Researcher: The target is a START-like domain-containing protein from Prevotellaceae.

Target sequence: MEKNKVNIEHELRSKSAGFIWSMLSTPEGLAKWLSDEVRLNGDLFTFTWGNVWSDHEIRTSAVIDKKKFDYIRFRWCGEEYKDTYWELKMNKSDVTGDFVLMITDFAPEGEKDTVVDIWQANLSALRRATGL

Starting minibinder: MLEELKAIFAGFDPGELARAFREYRPALRRLTVAELDELVRAIVRRGRYHRGSELLREYRAVRAEIAAR

Modeller: Every structure and binding outcome here is predicted from a modelled interface, not measured.

Researcher: The first mutant is L17R, in the binder's second helix, where the leucine has no steady contact with the target. What happens?

Modeller: It ranks higher than the start, and L17R is kept. The arginine makes no steady contact either, so the contacts don't explain the gain.

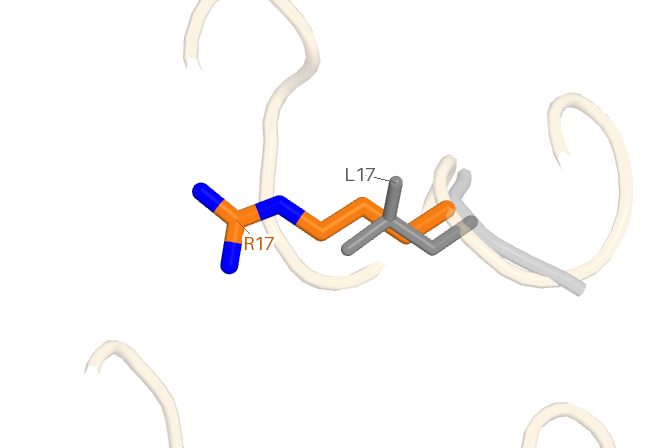
L17R, with no target residue near enough to draw; close-ups show the old side chain in gray, the new in orange and target residues in blue. Only one of the repeated predictions is pictured each time, with dashes for its possible hydrogen bonds; the description keeps to bonds found in a majority of the models.

Researcher: Binder R41, in the third helix, rests against target D113 and T114 and forms salt bridges with D113 and D117. What does R41L do?

Modeller: The modelled interaction gets much weaker than in the best design so far, so R41 stays. Leucine lies against target T114 and D117, but has no charge to pair with the aspartates, which probably accounts for the drop.

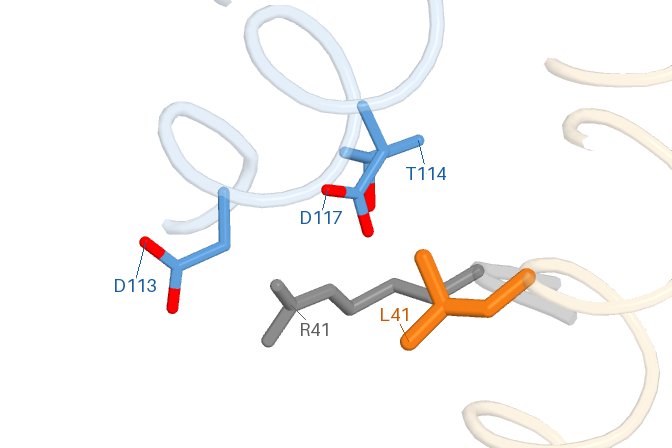
R41L with target D113, T114 and D117.

Researcher: In the binder's fourth helix, R60 touches target M1 and E111 and forms a salt bridge with the latter. How does R60E fare?

Modeller: It ranks far lower and is dropped. The glutamate sits against target P108 and E111, bringing negative charges together. An attraction has likely become a repulsion.

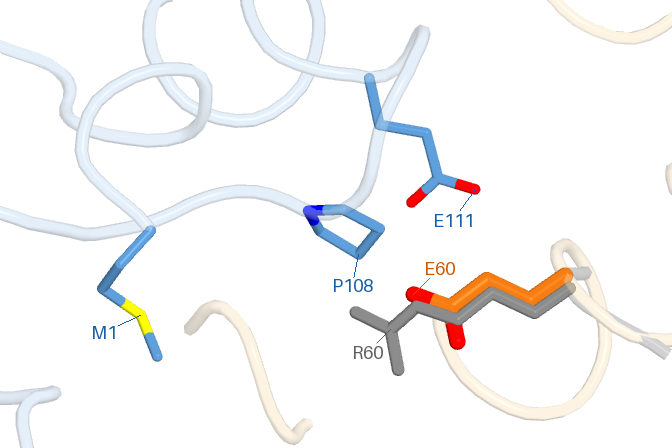
R60E with target M1, P108 and E111.

Researcher: Binder R51 lies in the loop between the third and fourth helices. It forms salt bridges with target E79 and D105, hydrogen-bonds to T84 and the backbone of Y85, and leans on F106. What about R51M?

Modeller: That mutant ranks far lower, and R51 remains. The methionine can't be placed with confidence, so its contacts are uncertain. It is long like arginine, but presumably can't stand in for the charged, hydrogen-bonding tip.

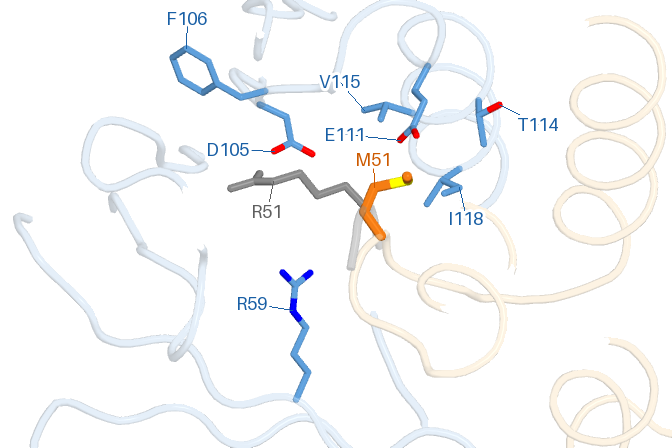
R51M with nearby target residues including D105, F106 and V115.

Researcher: And R51P, replacing that same arginine and its links to target E79, D105 and their neighbours?

Modeller: Again the modelled interaction gets much weaker, and arginine stays. Proline touches only target V115. Losing the polar network is the likely cause, and the rigid ring may also constrain the loop.

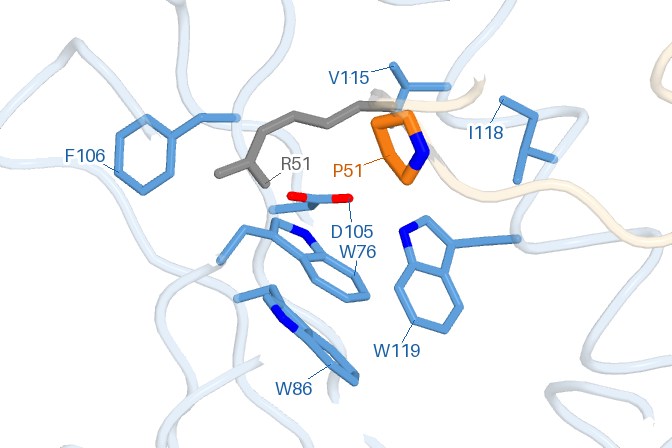
R51P with target residues including D105, F106 and V115.

Researcher: In the same binder loop, Y49 lies against target I118, and its backbone hydrogen-bonds to N122. What comes of Y49E?

Modeller: It ranks far below the best design so far and is set aside. Glutamate retains those contacts, and others appear, including binder P14 against target W49. However, binder R41 loses its salt bridge to target D113 and its contact with T114, while binder V44 leaves target D117. A carboxylate may be a poor neighbour for isoleucine, and may unsettle the fit along this acidic helix.

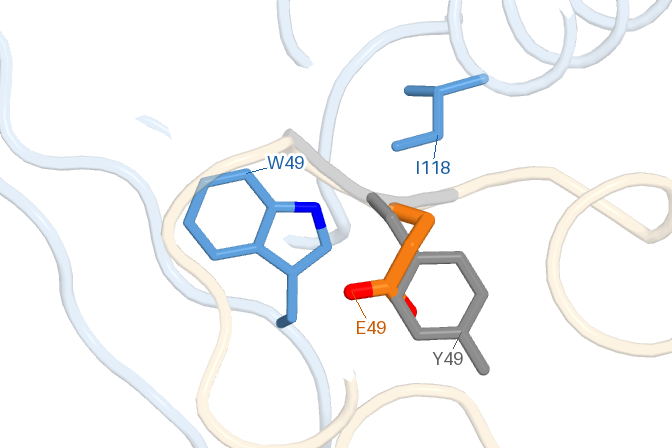
Y49E with target W49 and I118.

Researcher: A67, in the binder's fourth helix, has no steady partner on the target. Does A67R change anything?

Modeller: The modelled interaction gets stronger, so A67R joins L17R. The new arginine has no steady partner either, but binder R63, a helical turn away, now meets target E111 in a salt bridge. The benefit may therefore be indirect.

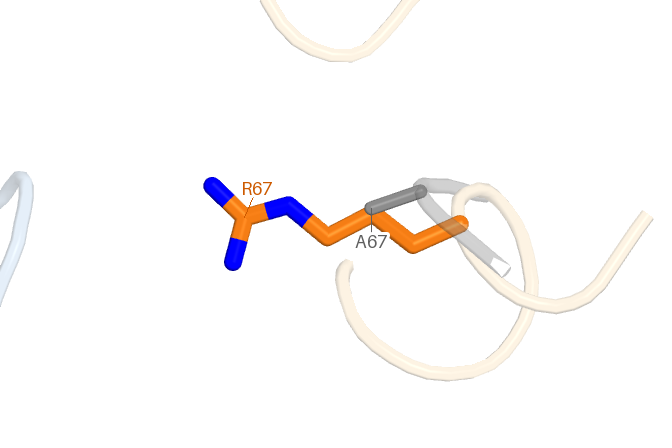
A67R, with no target residue close enough to be shown.

Researcher: Binder loop residue H50 nestles against target W49, R59 and W76. How does H50R compare?

Modeller: It ranks far lower, and histidine is retained. No reliable pose emerges for the arginine. A positive charge near target R59 could be unfavorable, though this mutant's contacts can't establish that.

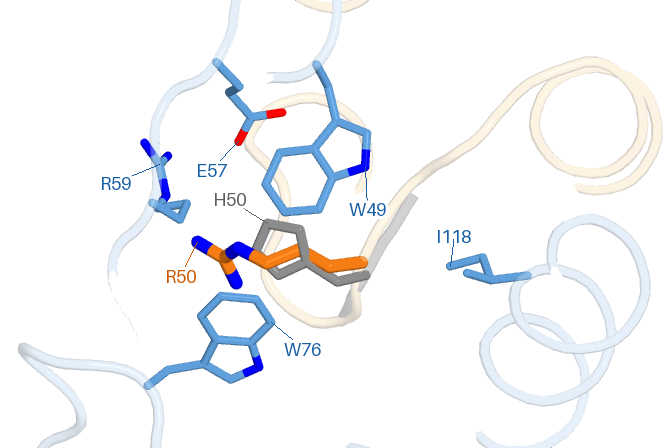
H50R with target residues including W49, R59 and W76.

Researcher: The backbone of G52, also in the binder loop, hydrogen-bonds to target R59. What is the result of G52E?

Modeller: A much weaker modelled interaction, so glycine stays. The mutant's placement is uncertain, leaving no contacts to explain it. The loop may need glycine's small size or its freedom to adopt unusual backbone angles.

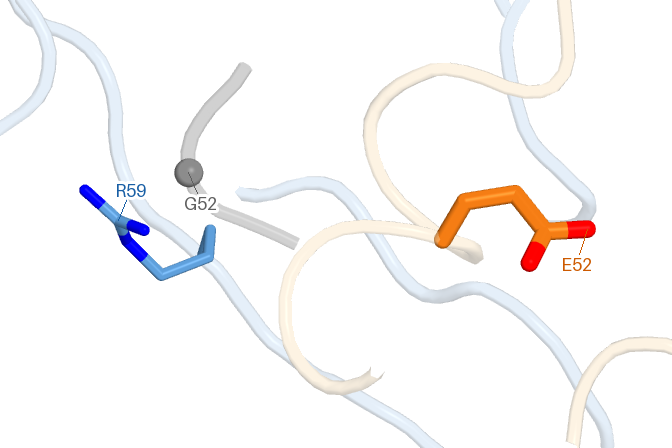
G52E laid onto the earlier design's pose, with target R59.

Researcher: G15, in the binder's second helix, only grazes target D55. What happens with G15V?

Modeller: It ranks higher and is carried forward with L17R and A67R. Valine settles against target W49, G50 and D55, and binder E16 also comes to rest on D55. The small nonpolar side chain probably fills space that glycine leaves empty beside the tryptophan.

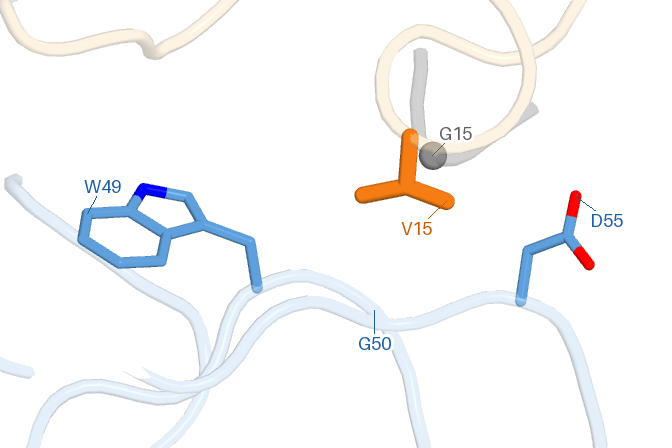
G15V with target W49, G50 and D55.

Researcher: With V15 in place, binder H50 still touches target W49, R59 and W76. How does H50R do in this setting?

Modeller: The modelled interaction again gets much weaker, and the replacement is discarded. Arginine reaches the same residues, but puts its charge close to target R59, suggesting repulsion. Binder L56 gains contact with target I118, while binder R63 loses its hold on target E111.

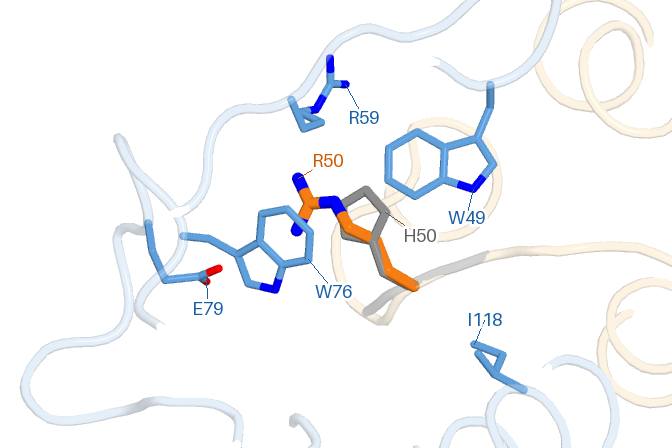
H50R with target W49, R59, W76, E79 and I118.

Researcher: What if H50L replaces that histidine beside target W49, R59 and W76?

Modeller: The mutant ranks lower, so H50 remains. Leucine touches target W49, W76 and W119, but no longer R59. Target I118 gains binder L56 as a neighbour and loses binder Y49. Leucine's shape may seat the loop differently, so being nonpolar seems insufficient here.

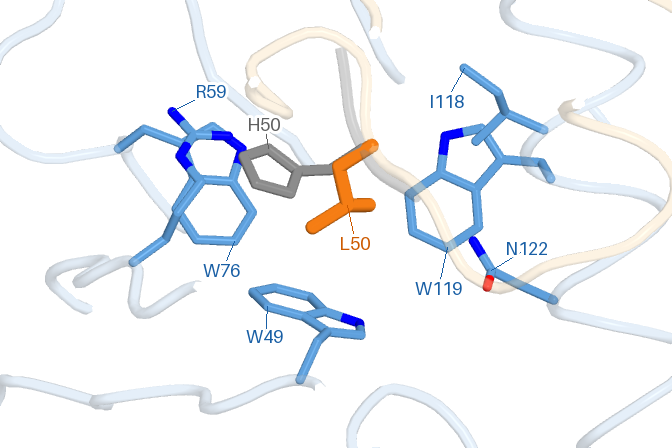
H50L with target residues including W49, R59, W76 and W119.

Researcher: In the best design so far, binder R51 pairs with target E79 and D105, hydrogen-bonds to the Y85 backbone and rests on F106. What does R51P do now?

Modeller: The modelled interaction gets weaker, though less sharply than before, and R51 is kept. Proline again contacts just target V115, and the backbone of binder R48 loses a hydrogen bond to target W49. That nonpolar contact apparently can't make up for the missing polar ones.

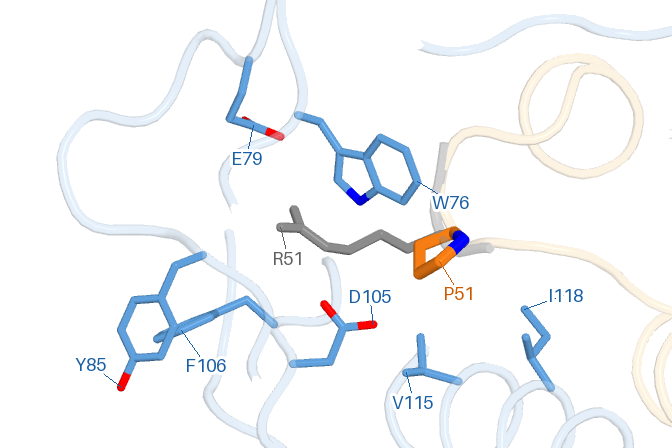
R51P with target residues including E79, Y85, D105, F106 and V115.

Researcher: Binder R60 currently lies against target E111 and forms a salt bridge with it. Where does R60H rank?

Modeller: Lower, and it isn't adopted. Histidine still touches target E111 and hydrogen-bonds to it, but the salt bridge is gone, as is the one from binder R63. Together with R60E, this suggests that positive charge suits the site best, a mostly neutral side chain less well, and negative charge least.

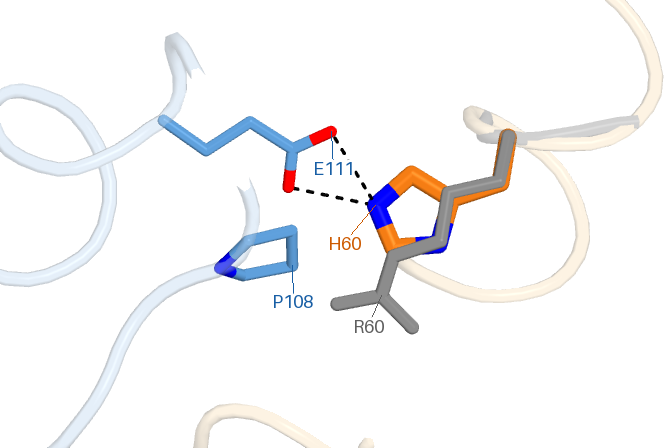
R60H with target P108 and E111.

Researcher: R45, in the binder's third helix, rests on target D117 and pairs with its charge. What follows from R45Y?

Modeller: The modelled interaction gets far weaker, leaving R45 in place. Tyrosine merely brushes target A121. Binder L56 picks up target I118, but binder R41 loses its packing against target D113 and T114, and binder R48 its hydrogen bond to the target's W33 backbone. The lost salt bridge probably helps seat this whole stretch.

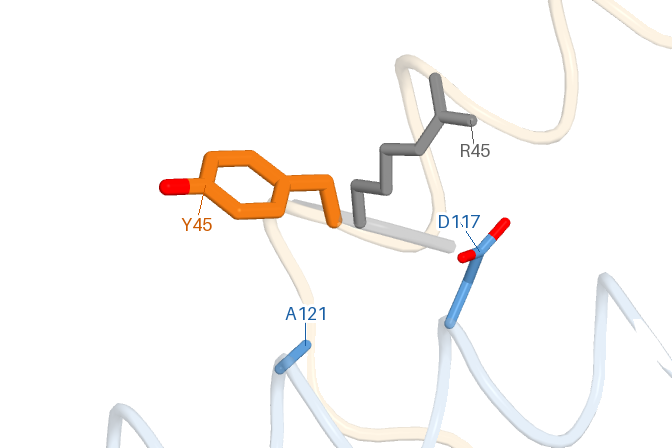
R45Y with target D117 and A121.

Researcher: Back at binder H50, against target W49, R59 and W76, how does H50I fare?

Modeller: It ranks about level with the best design so far, which keeps its histidine. Isoleucine preserves the same contacts, while the binder's G52 backbone hydrogen-bonds to target R59 and binder L56 touches target I118. The histidine ring seems dispensable if an uncharged side chain fits the same neighbours.

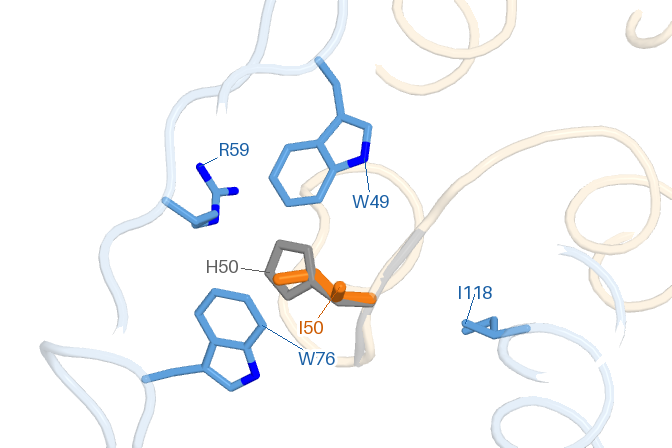
H50I with target W49, R59, W76 and I118.

Researcher: Binder loop residue R48 forms a salt bridge with target D36, hydrogen-bonds to the W33 backbone and lies along L34, S35 and A125. Its own backbone bonds to target W49. What about R48M?

Modeller: It ranks far lower, so R48 stays. The methionine's position is too uncertain to assign contacts. Its side chain can supply neither the positive charge nor the hydrogen-bond donors of arginine, which plausibly explains the loss.

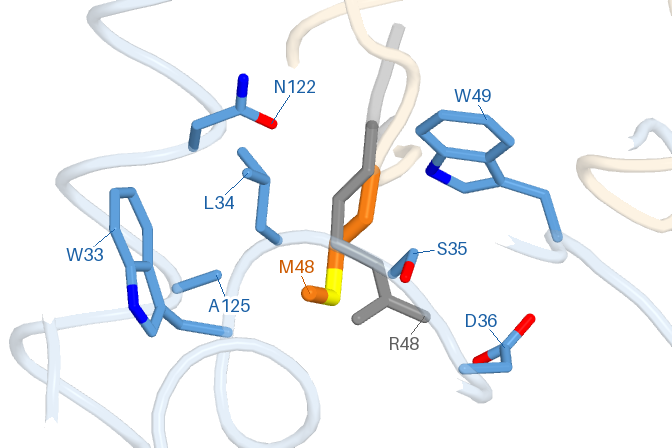
R48M with target residues including W33, L34, S35, D36 and A125.

Researcher: Which design comes out best overall?

Modeller: G15V+L17R+A67R, which ranks far higher than the start and has a confidently predicted interface.

Its sequence: MLEELKAIFAGFDPVERARAFREYRPALRRLTVAELDELVRAIVRRGRYHRGSELLREYRAVRAEIRAR

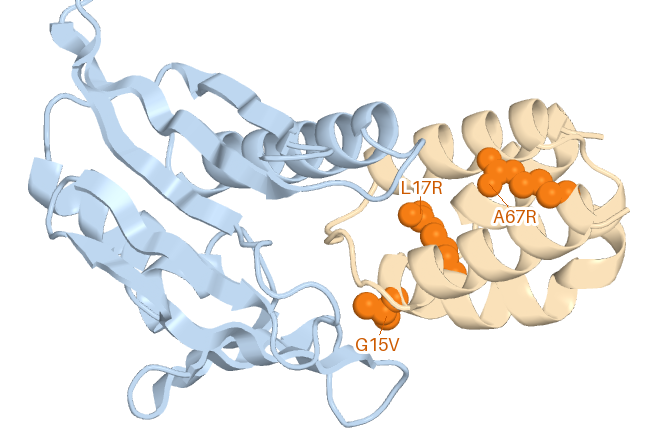
The final complex, with the target pale blue, the binder pale orange and the side chains of G15V+L17R+A67R as orange spheres.

Researcher: What does this target want from a binder?

Modeller: The predictions favor arginines facing its acidic residues: binder R41 and R45 at target D113 and D117, binder R48 at target D36, binder R51 at target E79 and D105, and binder R60, apparently helped by R63, at target E111. Around target W49 they favor uncharged side chains of suitable shape, with valine at binder position 15 and histidine or isoleucine at 50. They also favor keeping Y49 and G52 in the binder loop, and arginine at 17 and 67, although neither arginine makes steady target contact.

They argue against replacing the salt-bridging arginines, against glutamate at binder positions 49, 52 and 60, and against leucine or especially arginine at position 50, next to target R59.